# Minibinder mutations against an antibiotic biosynthesis monooxygenase

The target was an antibiotic biosynthesis monooxygenase from Actinomycetota.

Target sequence: MPTLRIEHPITDYQTWRGAFDSFAPAREKAGVQQHRILLPVDDQQYVTVDLDFATIEAAQRFRAFLETTVWSDPDRAPALAGTPRTRILTPPDSDR

Starting binder sequence: SKEEEKELVEEANELDSDVAPILKMAVKYVAKGDEEKVEKVIEVFKMFVEASSEEEKKEIKKDVKELLKVAKKMSSKMAKRLRKIFREFLKMLD

Folding the sequences together gives this model.
């Protein structure tokens, strides 16, 4: 199952979480099956998010949406405090 | 122009379809003259249309037509570019 891993600095978690929650309908339409939010123990002004998809193509589409329309718009990403880093990840073939 | 950009952004903010954020950013990138980002926005729009149901395409088409209508009242180079982009978007929805 492909995972879009996103990480970036944030101004504060509460502002970031409000914006994140507001995108729940967009995540559902994009086919996000589940998500995981984790913060580094040594940096609470930084977020990591994993989004699980059925296909790599779906993960690629949602990443493109985030890059062009969400992270570029301060109204939609009010807590963004640095450039997001992303990877699309799959389990190793030997572990399926 | 700034006034034209503001009017188009305000109109885009009132749209309800899932592409409204995409349409807003198309206006902003054209206004900045950032053609690389304009091309990326066009690619993202195409991807969303290809993943959309026929019912969703009808909503998208309505939103694109609303912005095109506003842009048709404008005379700037920005507005001319946006009219071309929105007409291309309508073709993708046919």
């Amino acid at each position: 199952m492909p995972t879009l891993r996103i990480e970036h600095p944030i101004t504060d978690y509460q502002t970031w979480r409000g914006a994140f929650d507001s995108f729940a309908p967009a995540r559902e339409k994009a086919g996000v099956q589940q998500h995981r939010i984790l913060l580094p123990v040594d940096d609470q002004q930084y977020v990591t998010v994993d989004l699980d998809f059925a296909t790599i193509e779906a993960a690629q589409r949602f990443r493109a949406f985030l890059e062009t329309t969400v992270w570029s718009d301060p109204d939609r990403a009010p807590a963004l405090a640095g450039t997001p880093r992303t990877r699309i990840l799959t389990p190793p073939d030997s572990d399926r | 122009s700034k006034e034209e950009e503001k009017e188009l952004v305000e109109e885009a903010n009132e749209l309800d379809s899932d592409v409204a954020p995409i349409l807003k950013m198309a206006v902003k990138y054209v206004a900045k003259g950032d053609e690389e980002k304009v091309e990326k926005v066009i690619e993202v729009f195409k991807m969303f249309v290809e993943a959309s149901s026929e019912e969703e395409k009808k909503e998208i088409k309505k939103d694109v037509k609303e912005l095109l209508k506003v842009a048709k009242k404008m005379s700037s180079k920005m507005a001319k570019r946006l009219r071309k982009i929105f007409r291309e978007f309508l073709k993708m929805l046919d």

All structures and effects on binding described here were computational predictions, not measurements.

Step 1. Leucine in place of the binder's Phe48, with tryptophan in place of Ser52, was predicted to make binding far worse than in the starting design. Phe48, on helix 3, had rested against the target's Phe65, while Ser52 lay in a loop with no lasting contact. The variant could not be placed reliably, so lost aromatic packing was only a plausible cause.

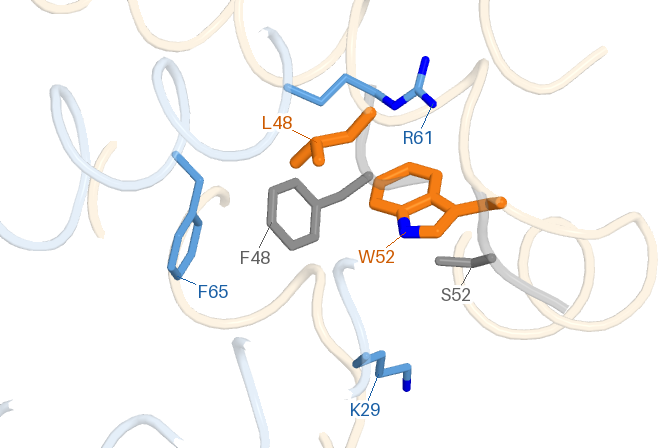
Leucine in place of Phe48 and tryptophan in place of Ser52, with old side chains gray, new ones orange, and target Lys29, Arg61 and Phe65 blue. Each close-up shows one of several predicted models, with close polar atoms joined by dashes; the text counts only contacts that most of the models share.

Step 2. Glycine in place of Asp18 and valine in place of Glu56 were expected to hurt greatly. The binder's loop residue Asp18 had formed a salt bridge with target Lys29, whereas Glu56, on helix 4, had no steady partner. No dependable complex emerged, but removing negative charge near that lysine may have contributed.

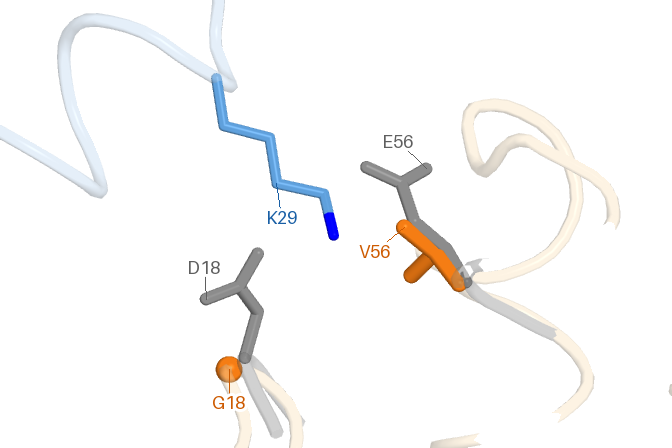
Glycine in place of Asp18 and valine in place of Glu56, laid onto the earlier pose with target Lys29.

Step 3. With alanine in place of Val44 and leucine in place of Glu88, the binder was predicted to bind much worse. Val44, on helix 3, had packed against target Ala64 and Thr68; Glu88, on helix 5, made no regular contact. The new arrangement was uncertain, though alanine was probably too short to cover that patch.

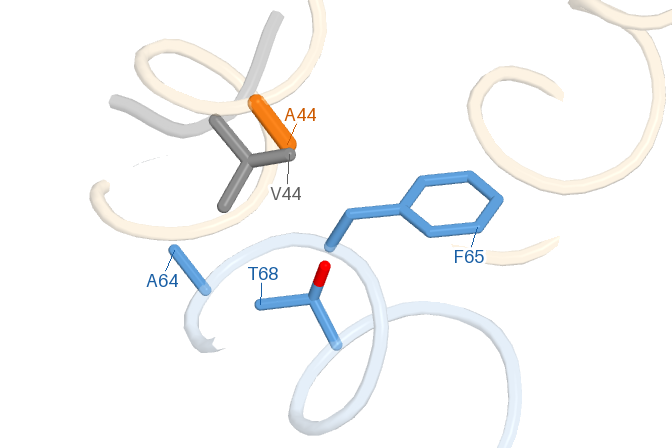
Alanine in place of Val44, with target Ala64, Phe65 and Thr68.

Step 4. Serine in place of Tyr29 and threonine in place of Lys40 were expected to hurt badly. From binder helix 2, Tyr29 had hydrogen-bonded to the target's Ser72 and Thr68 backbone, while Lys40, on helix 3, only grazed Thr68. Serine presumably could not carry its hydroxyl as far as tyrosine, although there was no trustworthy pose to confirm this.

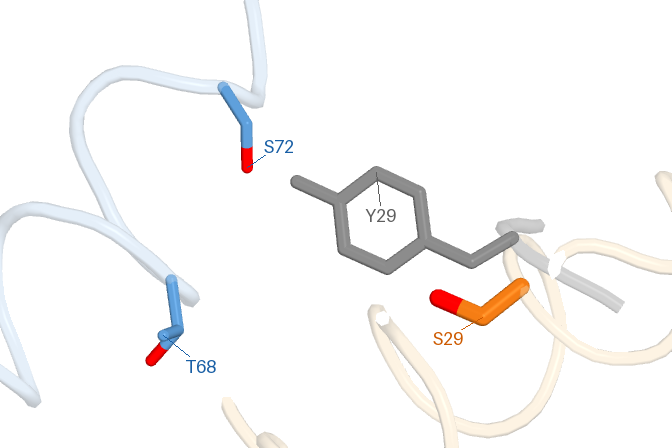
Serine in place of Tyr29, with target Thr68 and Ser72.

Step 5. A binder with valine in place of Pro21 and methionine in place of Ile22 was predicted to bind worse. On helix 2, Pro21 had lain against target Phe65 and Arg76, and Ile22 against target Thr69. Both replacements were nonpolar, suggesting that shape mattered here, but the variant's position remained unresolved.

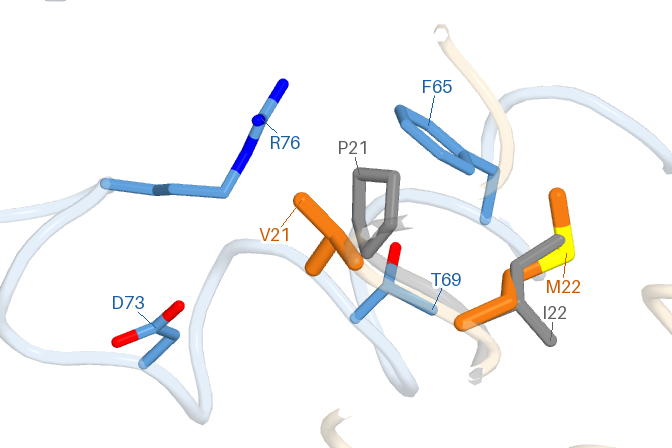
Valine in place of Pro21 and methionine in place of Ile22, with target Phe65, Thr69, Asp73 and Arg76.

Step 6. Phenylalanine in place of Pro21 and glycine in place of Ala51 left predicted binding about the same. The new ring kept target Arg76 and exchanged Phe65 for Thr69, while glycine gave up alanine's packing against target Arg61. The binder shifted: among other changes, its Lys40 gained a salt bridge to target Glu67 and its Ile22 left Thr69. Gains and losses appeared to cancel, and neither mutation was kept.

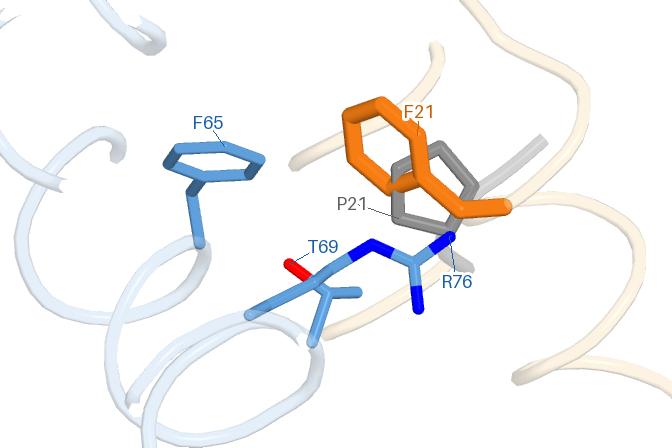
Phenylalanine in place of Pro21, with target Phe65, Thr69 and Arg76.

Step 7. Threonine in place of Lys40, together with aspartate in place of Glu56, was expected to hurt. Binder Lys40 had merely brushed target Thr68, Glu56 had no stable contact, and the variant had no reliable placement. The contacts did not explain this result.

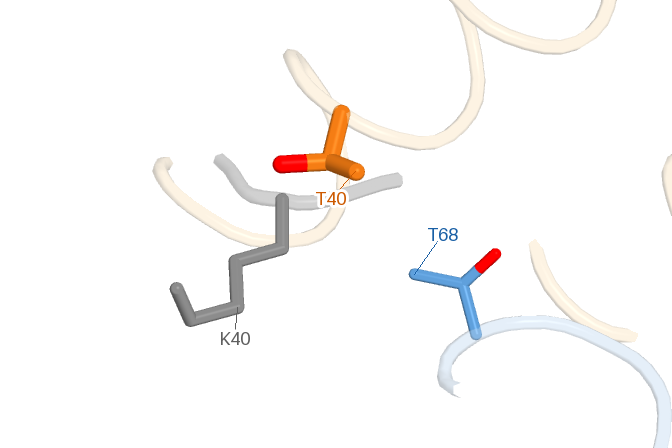
Threonine in place of Lys40, with target Thr68.

Step 8. Asparagine in place of Ala51 and tyrosine in place of Glu56 gave a design predicted to bind far worse. Ala51, on binder helix 3, had sat against target Arg61. That contact had been lost without net cost in step 6, and with no credible pose for this variant the cause stayed unclear.

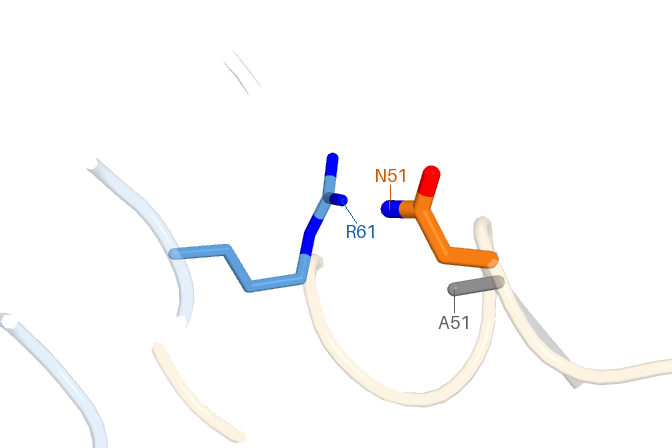
Asparagine in place of Ala51, with target Arg61.

Step 9. With isoleucine in place of Pro21 and valine in place of Ile22, binding was predicted to be worse. The original pair had covered target Phe65, Thr69 and Arg76; the new contacts could not be established. As in step 5, a side chain branching close to the backbone may have fitted poorly at binder position 21, but position 22 changed both times too.

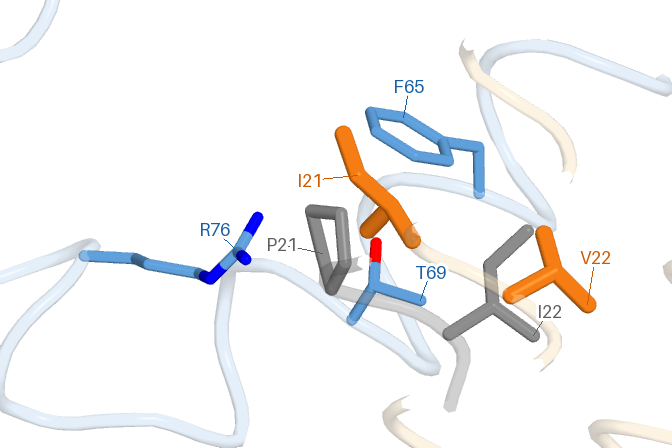
Isoleucine in place of Pro21 and valine in place of Ile22, with target Phe65, Thr69 and Arg76.

Step 10. Tryptophan in place of Phe48 and arginine in place of Glu56 were expected to make little difference, and were not kept. Binder Trp48 retained target Phe65 and reached Ala30 and Phe62, while Arg56 lay against target Lys29 and hydrogen-bonded to its backbone. This hydrophobic patch seemed to accept a larger aromatic ring, though the added contacts brought no net benefit.

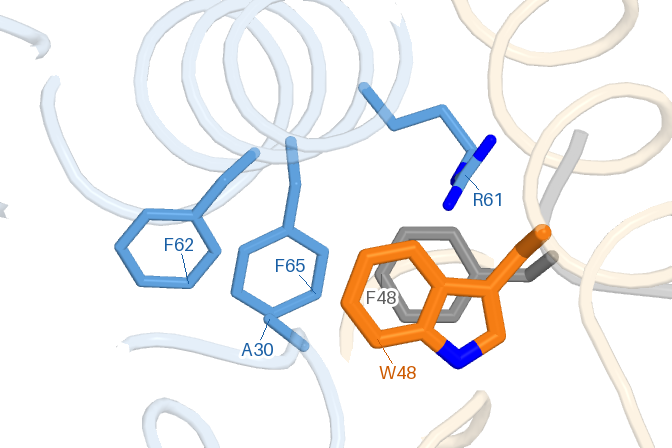
Tryptophan in place of Phe48, with target Ala30, Arg61, Phe62 and Phe65.

Step 11. Tyrosine in place of Ile22 and leucine in place of Tyr29 were expected to hurt severely. Leucine's side chain could not reproduce the hydrogen bonds to target Thr68 and Ser72, and tyrosine may have crowded the spot where binder Ile22 had met target Thr69. Without a dependable complex, either explanation remained possible.

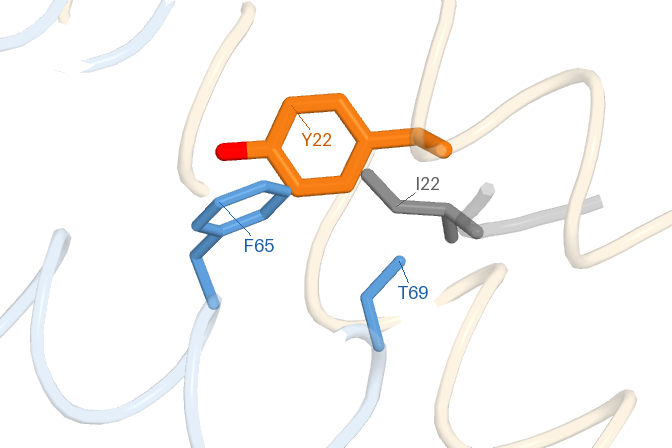
Tyrosine in place of Ile22, with target Phe65 and Thr69.

Step 12. With leucine in place of Lys40 and glutamine in place of Val41, the binder was predicted to bind far better, and it replaced the starting sequence as the best design so far. Both old helix 3 residues had only skimmed target Thr68. Now Leu40 packed against it, and Gln41 hydrogen-bonded to target Thr68 and Thr69. Threonine offers both a methyl and a hydroxyl, so a nonpolar side chain beside an amide plausibly suited it. Elsewhere, binder Val44 gained packing with target Phe65 as Pro21 lost it.

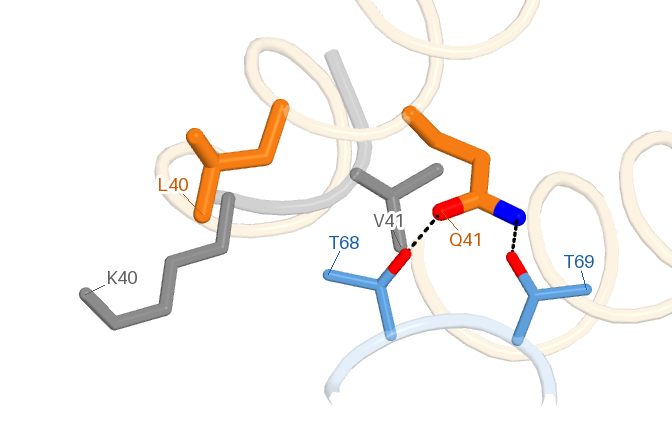
Leucine in place of Lys40 and glutamine in place of Val41, with target Thr68 and Thr69.

Step 13. Leucine in place of Pro21 and phenylalanine in place of Leu40 were expected to hurt greatly relative to the step 12 design. Leu21 spread from target Arg76 onto Phe23, Thr69, Val70 and Asp73, and Phe40 added target Ala64 and Phe65 to Thr68. However, binder Lys24 and Met25 lost their packing against target Asp73, and Met25 also left Ser72. The added bulk may have displaced more useful contacts with this target loop.

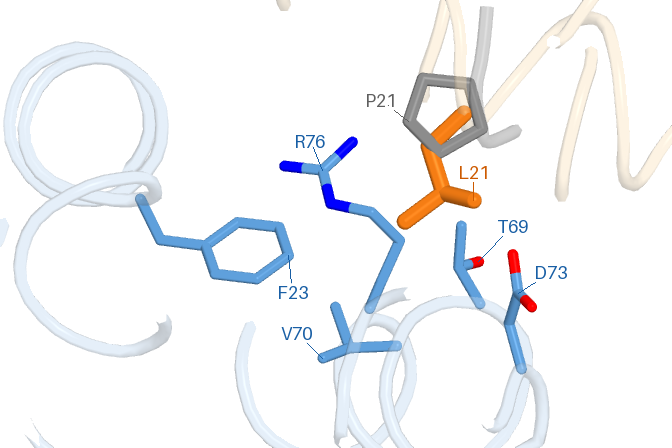
Leucine in place of Pro21, with target Phe23, Thr69, Val70, Asp73 and Arg76.

Step 14. Asparagine in place of both Asp18 and Gln41 produced a binder predicted to bind much worse. Neutral Asn18 lost the salt bridge and scarcely met target Lys29, while Asn41 lost the hydrogen bonds to target Thr68 and Thr69. These conservative mutations apparently removed charge at one site and reach at the other, though their effects could not be separated.

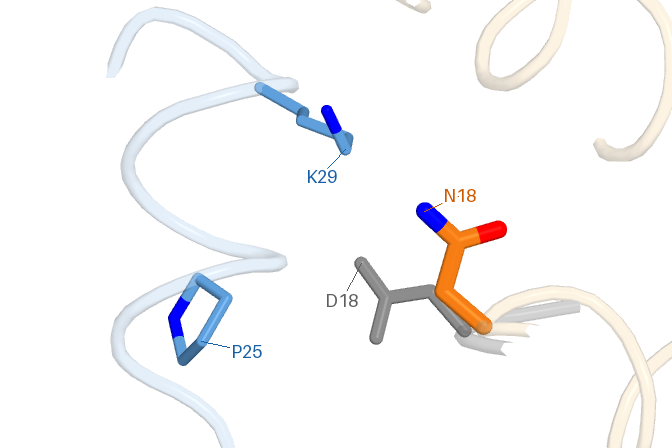
Asparagine in place of Asp18, with target Pro25 and Lys29.

Step 15. Phenylalanine in place of Val44 and leucine in place of Phe89 were expected to help, and both were carried into the best design so far. Phe44 kept target Ala64 and Phe65 and extended to Arg61, whose long side chain can lie against a ring. Position 89, on binder helix 5, had no steady contact before or after, making Phe44 the likelier, though unproven, contributor. Binder Lys37 also took over from Leu40 against target Thr68, and Pro21 gained target Phe23.

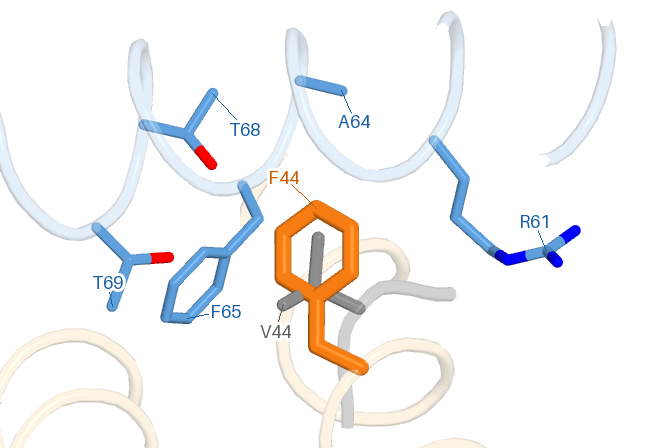
Phenylalanine in place of Val44, with target Arg61, Ala64, Phe65, Thr68 and Thr69.

Step 16. With glutamate in place of Lys37 and leucine in place of Ala51, the binder was predicted to bind far worse than the step 15 design. On helix 3, Lys37 had leaned on target Thr68, and Ala51 by then on target Lys29. Either the charge reversal or leucine's branched shape may have interfered, but the modelled complex was too uncertain to tell.

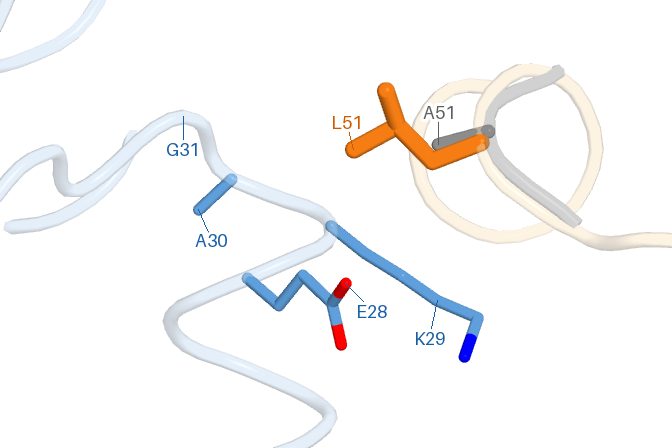
Leucine in place of Ala51, laid onto the earlier pose with target Glu28, Lys29, Ala30 and Gly31.

Step 17. Arginine in place of both Lys24 and Met25 was expected to hurt badly. On binder helix 2, Lys24 had formed salt bridges with target Asp73 and Asp75, and Met25 had nestled against target Thr69 and Asp73. No convincing pose resulted. Despite the nearby acids, a bulky charged group may have been a poor substitute for methionine's nonpolar packing.

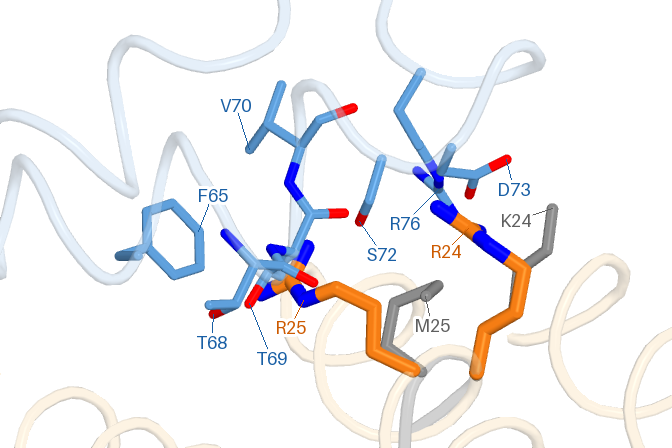
Arginine in place of Lys24 and Met25, laid onto the earlier pose with target residues including Thr69, Ser72, Asp73 and Arg76.

Step 18. Leucine in place of Gln41 and valine in place of Phe44 made predicted binding far worse. Leu41 touched target Thr68 but lost the hydrogen bonds to it and Thr69, and Val44 no longer reached target Arg61. Since valine had served at position 44 in the step 12 design, the large drop suggested that glutamine's polar tip mattered.

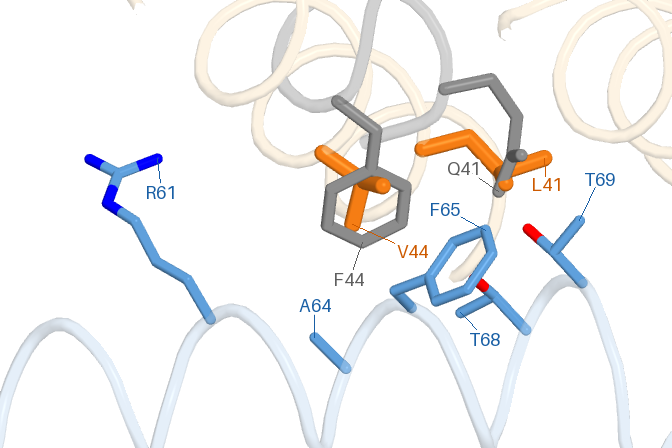
Leucine in place of Gln41 and valine in place of Phe44, with target Arg61, Ala64, Phe65, Thr68 and Thr69.

Step 19. Lysine in place of Ala51 and phenylalanine in place of Met78 were expected neither to help nor to hurt appreciably, and were not kept. Lys51 preserved the packing against target Lys29, although binder Phe48 lost its own contact there. Position 78, on binder helix 5, had no lasting partner either way. Size alone therefore seemed not to govern position 51.

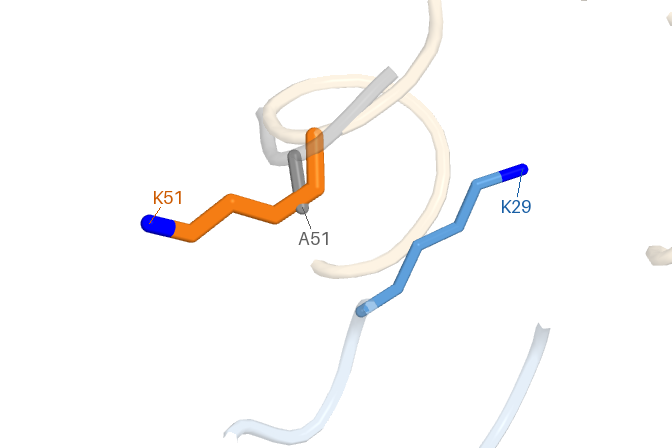
Lysine in place of Ala51, with target Lys29.

The best design overall came from step 15 and was predicted to bind far better than the start, with a confidently modelled interface. It carried the new residues Leu40, Gln41, Phe44 and Leu89.

Final binder sequence: SKEEEKELVEEANELDSDVAPILKMAVKYVAKGDEEKVELQIEFFKMFVEASSEEEKKEIKKDVKELLKVAKKMSSKMAKRLRKIFRELLKMLD

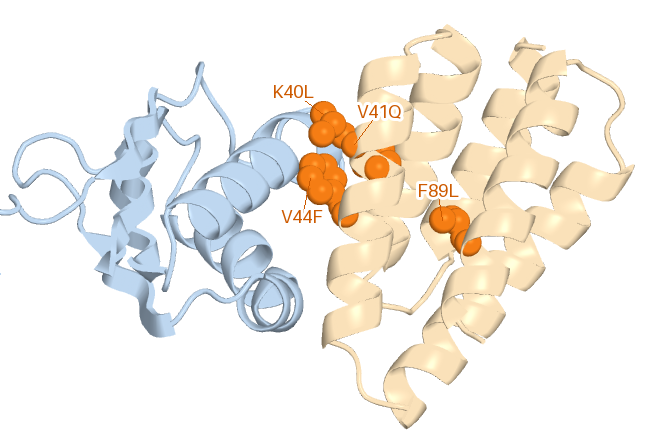
The final complex, with the target pale blue, the binder pale orange, and side chains that differ from the start as orange spheres.

Against this target, the predictions favored aromatic packing flanked by well-placed polar groups. On binder helix 3, that meant rings at positions 44 and 48 around target Phe65, and glutamine at 41, long enough to hydrogen-bond to target Thr68 and Thr69, with leucine beside it at 40. On helix 2, they favored keeping Tyr29 against the target's Thr68 backbone, nonpolar Met25 against Thr69 and Asp73, and Pro21 against Phe23 and Arg76. Complementary charges completed the interface, with binder Asp18 and Glu56 pairing with target Lys29, and binder Lys24 with target Asp73 and Asp75.

The predictions disfavored binders that lost the charge at 18, the aromatic residues at 29 or 48, or the glutamine at 41. They also went against smaller side chains at 44, branched aliphatic residues at 21 and arginines at 24 and 25. Because mutations came in pairs, each of these preferences was an inference, and extra contacts alone did not ensure better predicted binding.